Mutating an antibody against a bacterial zinc-finger domain

The surface this antibody covered was made largely of loops, where cysteines sat among acidic residues, with neighboring helices contributing aromatic side chains and a lysine. It belonged to a transcription factor zinc-finger domain-containing protein from Bacillota.

Target sequence: MVFCPFCEGQGLICKADIVGKNIQIYICEECDSMWKTPKIEKENCYGFGDFMKEIGLKGLWSELQNVERL

Starting antibody Fv: VH: EVQLVESGGGLVKPGGSLKLSCAASGFPFRKYRMSWVRQTPEKRLEWVAMIFASGDDEYYPDSVKGRFTISRDNAKNTLYLQMSSLRSEDTAMYYCARLTKQGQFKYWGQGTLVTVSS VL: DIQMTQSPASQSASLGESVTITCLASQTIKNFLAWYQQKPGKSPQLLIYAADKLADGVPSRFSGSGSGTKFSFKISSLQAEDFVSYYCQQYYSILFTFGGGTKLEIK

Predicted complex (target, then binder):
């Protein structure tokens, strides 16, 4: 069980696959934080909404599959 | 402790304008998607706007699109709703809400009442 | 837009009974369905997410089920504080929509 460093111990980190993109990411269930690797640190965080927009998606939970908590 | 405090509600005539504010505290506001949800006198819940964490993306239902603008000031931890061309059917309790990434409205303020009547 | 049809609009029941509330979606929303409770004079509170998962601190007498287009919400062994209003909400689309609500009244 891995906690989001921004949610003060309330957000859990999931791994997920982006539908149709063959990309695996790591995300907070609560806030918009995202990581490209399983090393969850404040310094290597991305914005999930911004990243999904860059790859032509809207940043919706329905755009993810195989969502599983670490 | 998460707190959301709405303000700016009041009585306004049809065609008028009003700007609502929501002061947020107890969480890193800039990291969360935020929304406005209203409850009509008939007790129906209607989502009216949502904004992504960076403030660059906004979404609205057709019923308010073009009339309402959601915005945020991440430096002041404040969410806004600018309403214009108000109609009697916009009469409602307006709630500020924090969204989860999944899309649930997990934390709500106490609401601010907007009444649109002649 | 995804329409959520919630039924019944009102329901009478006695303490200790069980009740079931239904939401129908106009198209599949998979399991992206939440249930909220609203006490008079208060804002809504999240009870269930992902159709069947209890939010933290929610009593086990509350449960949810369903997927696709048909969803159910059940309260077992009704307590006095449960006679309030309930709403479903889909979050499959970014254009979020709520059911029309159900007011639960004590007989």
């Amino acid at each position: 069980m891995v906690f989001c460093p921004f949610c003060e111990g309330q957000g859990l980190i999931c791994k997920a696959d982006i539908v149709g993109k063959n990309i695996q990411i790591y995300i907070c269930e609560e806030c918009d934080s995202m990581w490209k690797t399983p090393k969850i640190e404040k310094e290597n965080c991305y914005g999930f909404g911004d990243f999904m927009k860059e790859i032509g998606l809207k940043g919706l939970w329905s755009e993810l599959q195989n969502v599983e908590r670490l | 402790e998460v707190q959301l405090v709405e303000s700016g509600g009041g009585l306004v005539k049809p065609g008028g304008s009003l700007k609502l504010s929501c002061a947020a505290s107890g969480f890193p506001f800039r990291k969360y998607r935020m929304s406005w949800v209203r409850q009509t006198p008939e007790k129906r819940l209607e989502w009216v706007a949502m904004i992504f964490a960076s403030g660059d993306d906004e979404y609205y239902p057709d019923s308010v699109k073009g009339r309402f603008t959601i915005s945020r000031d991440n430096a002041k931890n404040t969410l806004y709703l600018q309403m214009s061309s108000l109609r009697s059917e916009d009469t409602a309790m307006y709630y500020c809400a924090r969204l989860t990434k999944q899309g649930q409205f997990k934390y709500w303020g106490q609401g601010t009442l907007v009444t649109v009547s002649s | 837009d995804i329409q959520m049809t919630q039924s019944p609009a009102s329901q009478s029941a006695s303490l200790g009974e069980s009740v079931t509330i239904t939401c129908l979606a106009s198209q599949t929303i998979k399991n992206f369905l939440a249930w909220y409770q609203q006490k008079p004079g208060k804002s809504p509170q999240l009870l269930i997410y992902a159709a069947d998962k209890l939010a933290d601190g929610v009593p086990s007498r509350f449960s949810g089920s369903g997927s696709g287009t048909k969803f159910s919400f059940k309260i077992s062994s009704l307590q006095a504080e449960d006679f309030v209003s309930y709403y479903c909400q889909q979050y499959y689309s970014i254009l979020f929509t709520f059911g029309g609500g159900t007011k639960l009244e004590i007989k």

The structures and binding changes here were all computed, not measured. Numbering runs sequentially along each chain, and residues without a VH or VL label are the target's. Each trial was built on, and compared with, the best design so far, called the template.

The first trial changed F to Y at VH position 52, where the ring had rested against the target's G49 and K58. This binder was predicted to match the template. The tyrosine kept that packing and hydrogen-bonded to the K58 backbone, but VH K101 lost its salt bridge to D32, perhaps offsetting the gain.

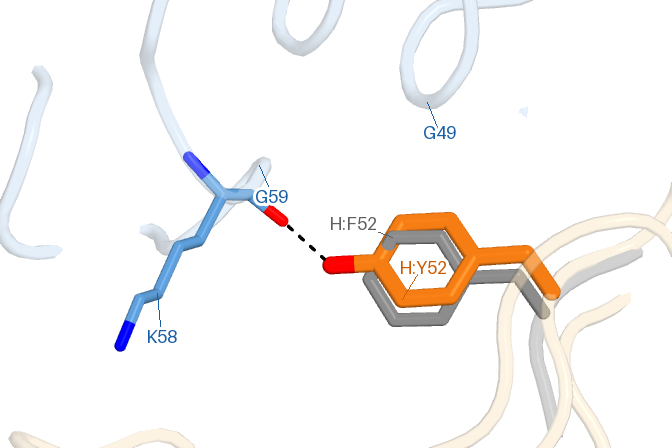
VH F to Y at position 52 near G49, K58 and G59, with the old side chain gray, the new one orange and target residues blue. Each close-up shows one of several predicted models, with close polar atoms joined by dashes; the text counts only contacts that most of the models share.

Next came Y to Q at VL position 92, which had packed against S62 and hydrogen-bonded to it through its own backbone. The modelled complex seemed just as tightly bound. The packing went and the backbone bond stayed, suggesting that the ring contributed little.

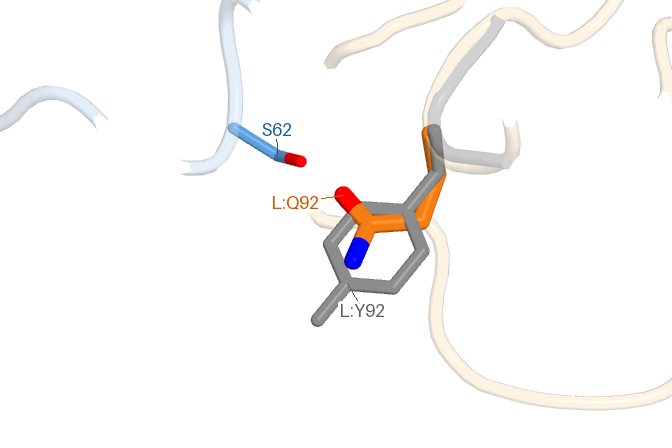
VL Y to Q at position 92, beside the target's S62.

The third trial changed G to F at VH position 26, which had only grazed E8. For this variant, the interface was predicted to bind no differently. The phenylalanine found no lasting contact, so its bulk apparently went unused.

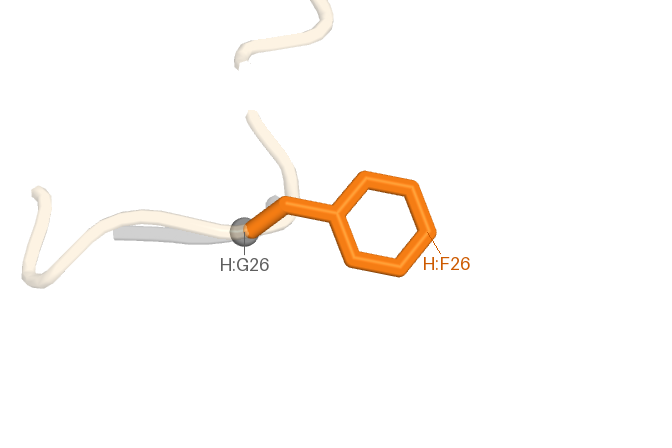
VH G to F at position 26, with no target residue near enough to draw.

The fourth trial combined Y to F at VH position 32, D to V at VH position 57, and I to L at VL position 94. The tyrosine had lain against E30 and C31, the aspartate had formed a salt bridge with K53, and the isoleucine had touched L60. With these mutations, the target was predicted to be held far more tightly, and this design became the template.

VH F32 now also reached C7, VH V57 packed against K53, and VL L94 touched both K58 and L60. Nearby, VH S54 gained a hydrogen bond to D50 and VH Y59 one to the K58 backbone, though a few other contacts faded. Nonpolar side chains may have suited the cysteines and the lysines' hydrocarbon stems, but no mutation could be credited individually.

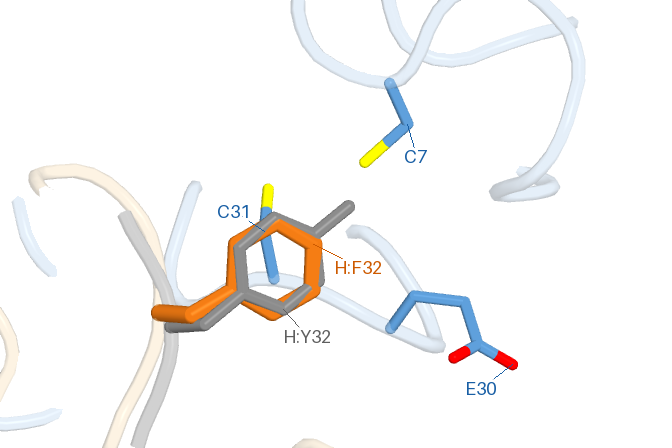
VH Y to F at position 32, with the target's C7, E30 and C31.

The fifth trial changed S to Y at VH position 54, the residue hydrogen-bonded to D50. The model suggested that this hindered recognition of the target. The tyrosine lay against Y46 and G47 instead, probably a poor trade for a small hydroxyl group well placed beside a carboxylate.

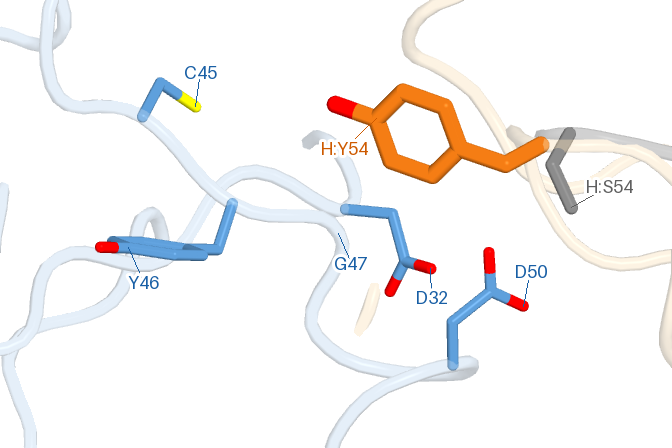
VH S to Y at position 54, near the target's Y46, G47 and D50.

The sixth trial brought F to L at VH position 32, F to N at VH position 52, and S to Q at VL position 93. These residues had, respectively, covered C7, E30 and C31, rested on G49, and brushed L60. Given these mutations, the binder was expected to bind worse. The leucine kept only C31, the asparagine swapped packing for a hydrogen bond to D50, and the glutamine stayed peripheral. VH R33 also lost its salt bridge to D32. That loss or the missing rings could have been responsible.

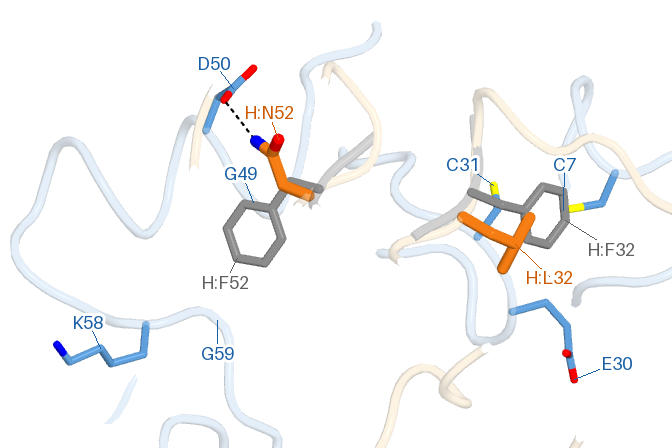
VH F to L at position 32 and F to N at position 52, near the target's C7, E30, C31, G49 and D50.

The seventh trial changed K to G at VH position 101, in CDR-H3. The lysine had packed against I27, C28, F48 and W61, paired with D32, and hydrogen-bonded to the backbone of E29, E30, C31 and S33. The glycine variant was predicted to outperform the template and replaced it.

Glycine kept only a backbone hydrogen bond to E30, while VH Q102 gained a bond to the E29 backbone and VH K106 packed against E30. Contacts alone did not explain the gain. Possibly, burying a long charged side chain had cost more than its interactions repaid.

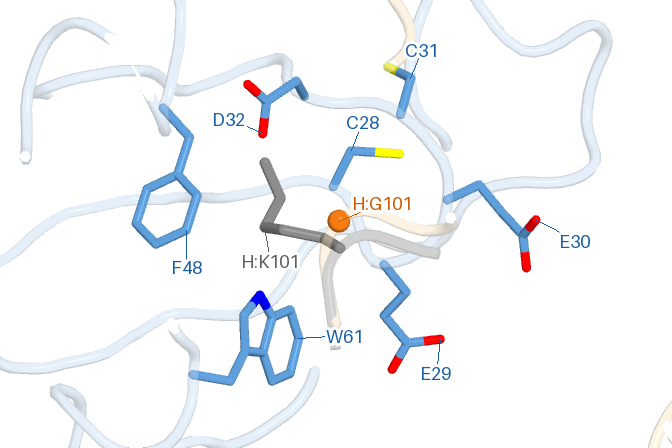
VH K to G at position 101, among the target's C28 to D32, F48 and W61.

The eighth trial changed D to G at VL position 56, which had skimmed Q10. The computed complex seemed as tightly bound as before. Glycine made no steady contact, so the aspartate had probably added little.

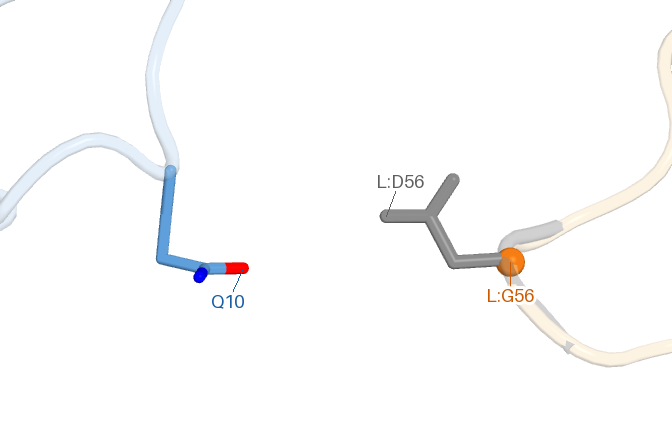
VL D to G at position 56, near the target's Q10.

The ninth trial joined P to D at VH position 28, R to K at VH position 33, and F to L at VL position 32. The proline had barely reached F6, the arginine had engaged D32 and the G59 backbone, and the phenylalanine had packed against W61 and S62. This interface was predicted to bind worse. The aspartate made no steady contact, the lysine preserved the arginine's interactions, and the leucine lost W61. Uncovering that tryptophan was a plausible cause, though not an isolated one.

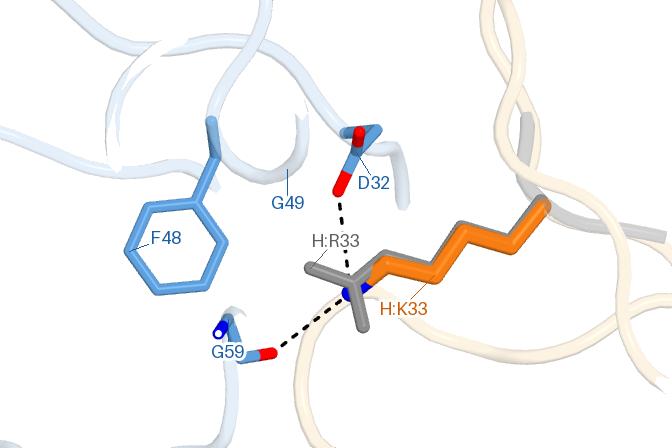
VH R to K at position 33, with the target's D32, F48, G49 and G59.

The tenth trial made R to T at VH position 33, Q to F at VH position 102, and Y to I at VL position 92. The arginine had held D32 and G59, the glutamine E29 and W61, and the tyrosine S62. With this set, the model held the target more weakly. The threonine barely reached D32, the phenylalanine packed against E29 and W61 without the hydrogen bond, and the isoleucine kept only the backbone bond to S62. Leaving acidic D32 without its charged partner may have mattered most.

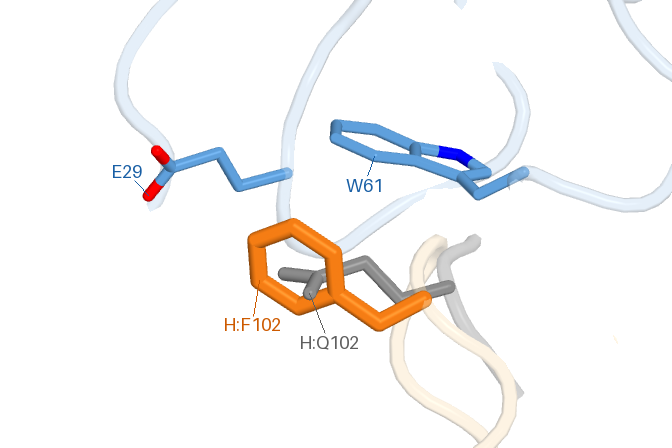
VH Q to F at position 102, by the target's E29 and W61.

The eleventh trial combined V to T at VH position 57, F to M at VL position 32, and Y to L at VL position 92, whose old residues had touched K53, W61 and S62, and S62, respectively. The model suggested no effect on recognition. All that packing survived, and the threonine added a hydrogen bond to K53. Methionine, being long and flexible, apparently could stand in for a ring against W61.

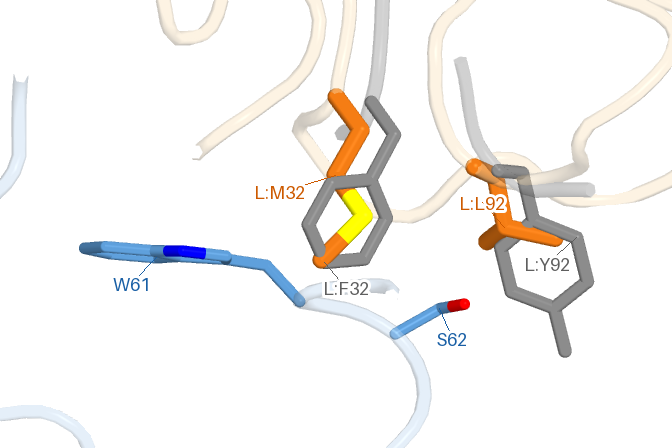
VL F to M at position 32 and Y to L at position 92, with the target's W61 and S62.

The twelfth trial changed G to P at VH position 101, whose backbone had bonded to E30. The binder was expected to bind no differently. Proline, which has no amide hydrogen, lost that bond but packed against E29, E30, C31 and F48. The site seemed to accept either compact, uncharged residue.

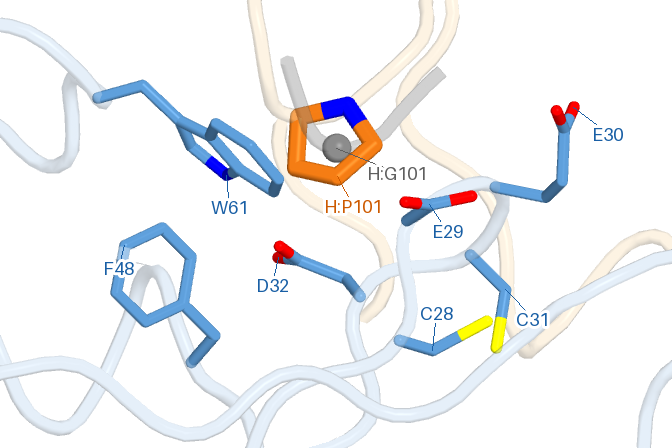
VH G to P at position 101, among the target's C28 to D32, F48 and W61.

The thirteenth trial made R to I at VH position 98, K to R at VH position 106, and S to D at VL position 93. Both basic residues had formed salt bridges with E30, and the serine had brushed L60. This binder matched the template in predicted binding. The isoleucine lost contact, VH R106 still paired with E30, and the aspartate paired with K58. Either a single partner sufficed for E30 or the new bridge compensated.

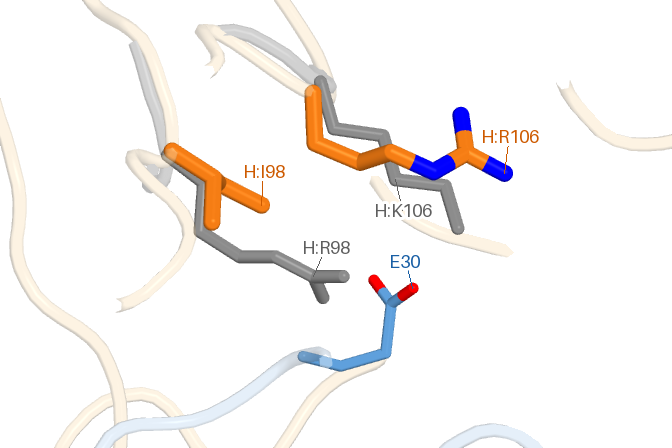
VH K to R at position 106 and R to I at position 98, near the target's E30.

The fourteenth trial changed Y to F at VH position 59, L to E at VH position 99, and D to Y at VL position 56. In this template, VH Y59 had only grazed K53, L57 and K58, as VH L99 had E30 and VL D56 had Q10. The modelled complex seemed equally tight. The replacements touched the target faintly or not at all, which probably explained the indifference.

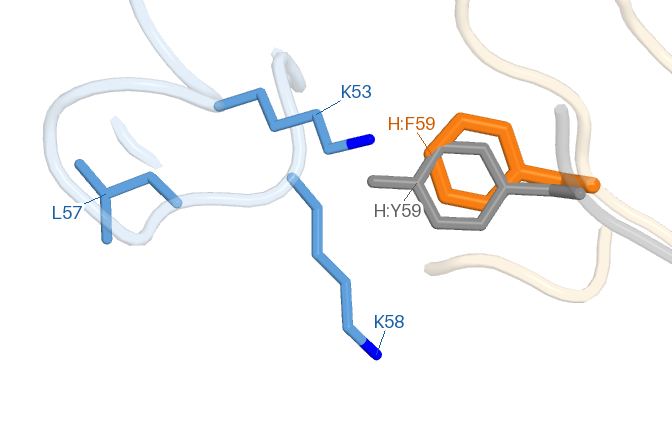
VH Y to F at position 59, near the target's K53, L57 and K58.

The fifteenth trial combined V to T at VH position 57, Q to R at VH position 102, and Y to H at VL position 92, where the old residues had met K53, E29 and W61, and S62, respectively. The interface was predicted to bind no differently. The packing persisted, and the arginine exchanged a hydrogen bond to E29's backbone for a salt bridge with its side chain, perhaps an even trade.

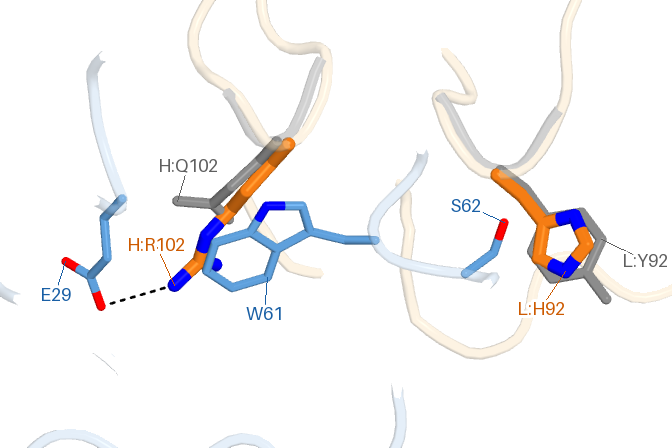
VH Q to R at position 102 and VL Y to H at position 92, with the target's E29, W61 and S62.

The sixteenth trial changed D to F at VL position 56, on the fringe near Q10. The target was predicted to be held equally tightly. Like glycine and tyrosine there, phenylalanine made no steady contact, suggesting the position lay too far out to matter.

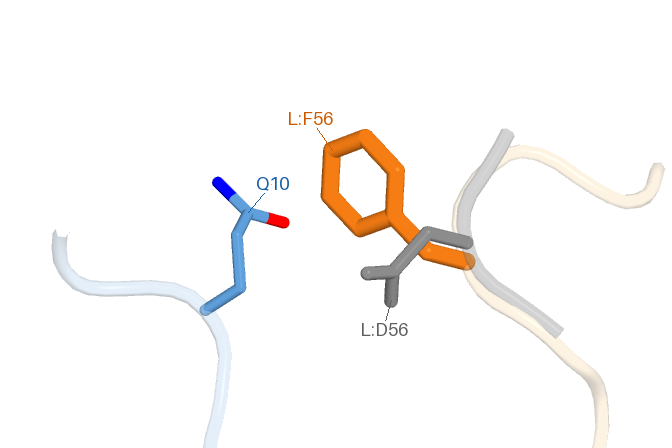
VL D to F at position 56, near the target's Q10.

The best design was therefore the template from the seventh trial, carrying VH F32, VH V57, VH G101 and VL L94. It was predicted to bind far better than the start, with a confidently modelled interface.

Final design: VH: EVQLVESGGGLVKPGGSLKLSCAASGFPFRKFRMSWVRQTPEKRLEWVAMIFASGDVEYYPDSVKGRFTISRDNAKNTLYLQMSSLRSEDTAMYYCARLTGQGQFKYWGQGTLVTVSS VL: DIQMTQSPASQSASLGESVTITCLASQTIKNFLAWYQQKPGKSPQLLIYAADKLADGVPSRFSGSGSGTKFSFKISSLQAEDFVSYYCQQYYSLLFTFGGGTKLEIK

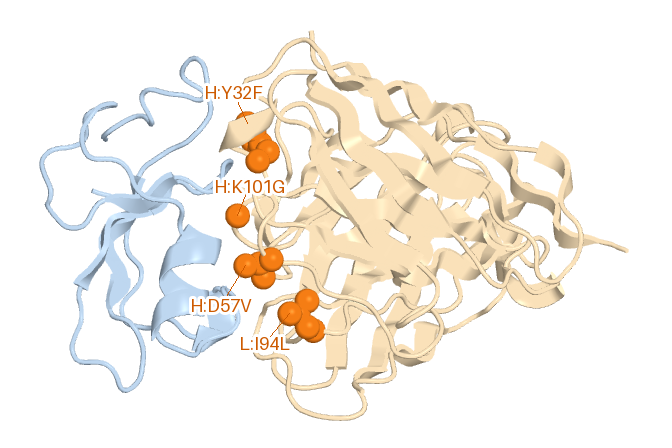
The whole final complex, target pale blue and binder pale orange, with side chains that differ from the start as orange spheres.

The predictions favored a binder that met the target's acidic loop with positive charge: VH R33 at D32, and VH R98 or VH K106 at E30. VH K31 added backbone pairing with D32. At VH position 101, they favored a compact, uncharged residue over lysine, and at VH position 54 a small hydrogen-bonding one facing D50.

Around that core, they favored nonpolar cover: rings at VH positions 32 and 52 over C31 and G49, phenylalanine or methionine at VL position 32 against W61, and leucine at VL position 94 by L60, with valine or threonine at VH position 57 against K53. Most of these preferences came from combined mutations and remain tentative. VL position 92 bonded to S62 through its backbone and accepted varied side chains, while VH position 26 and VL position 56 offered no gain. The changes to avoid were bulk at VH position 54 and, less certainly, any that left D32 unpaired or stripped the packing from the cysteines and W61.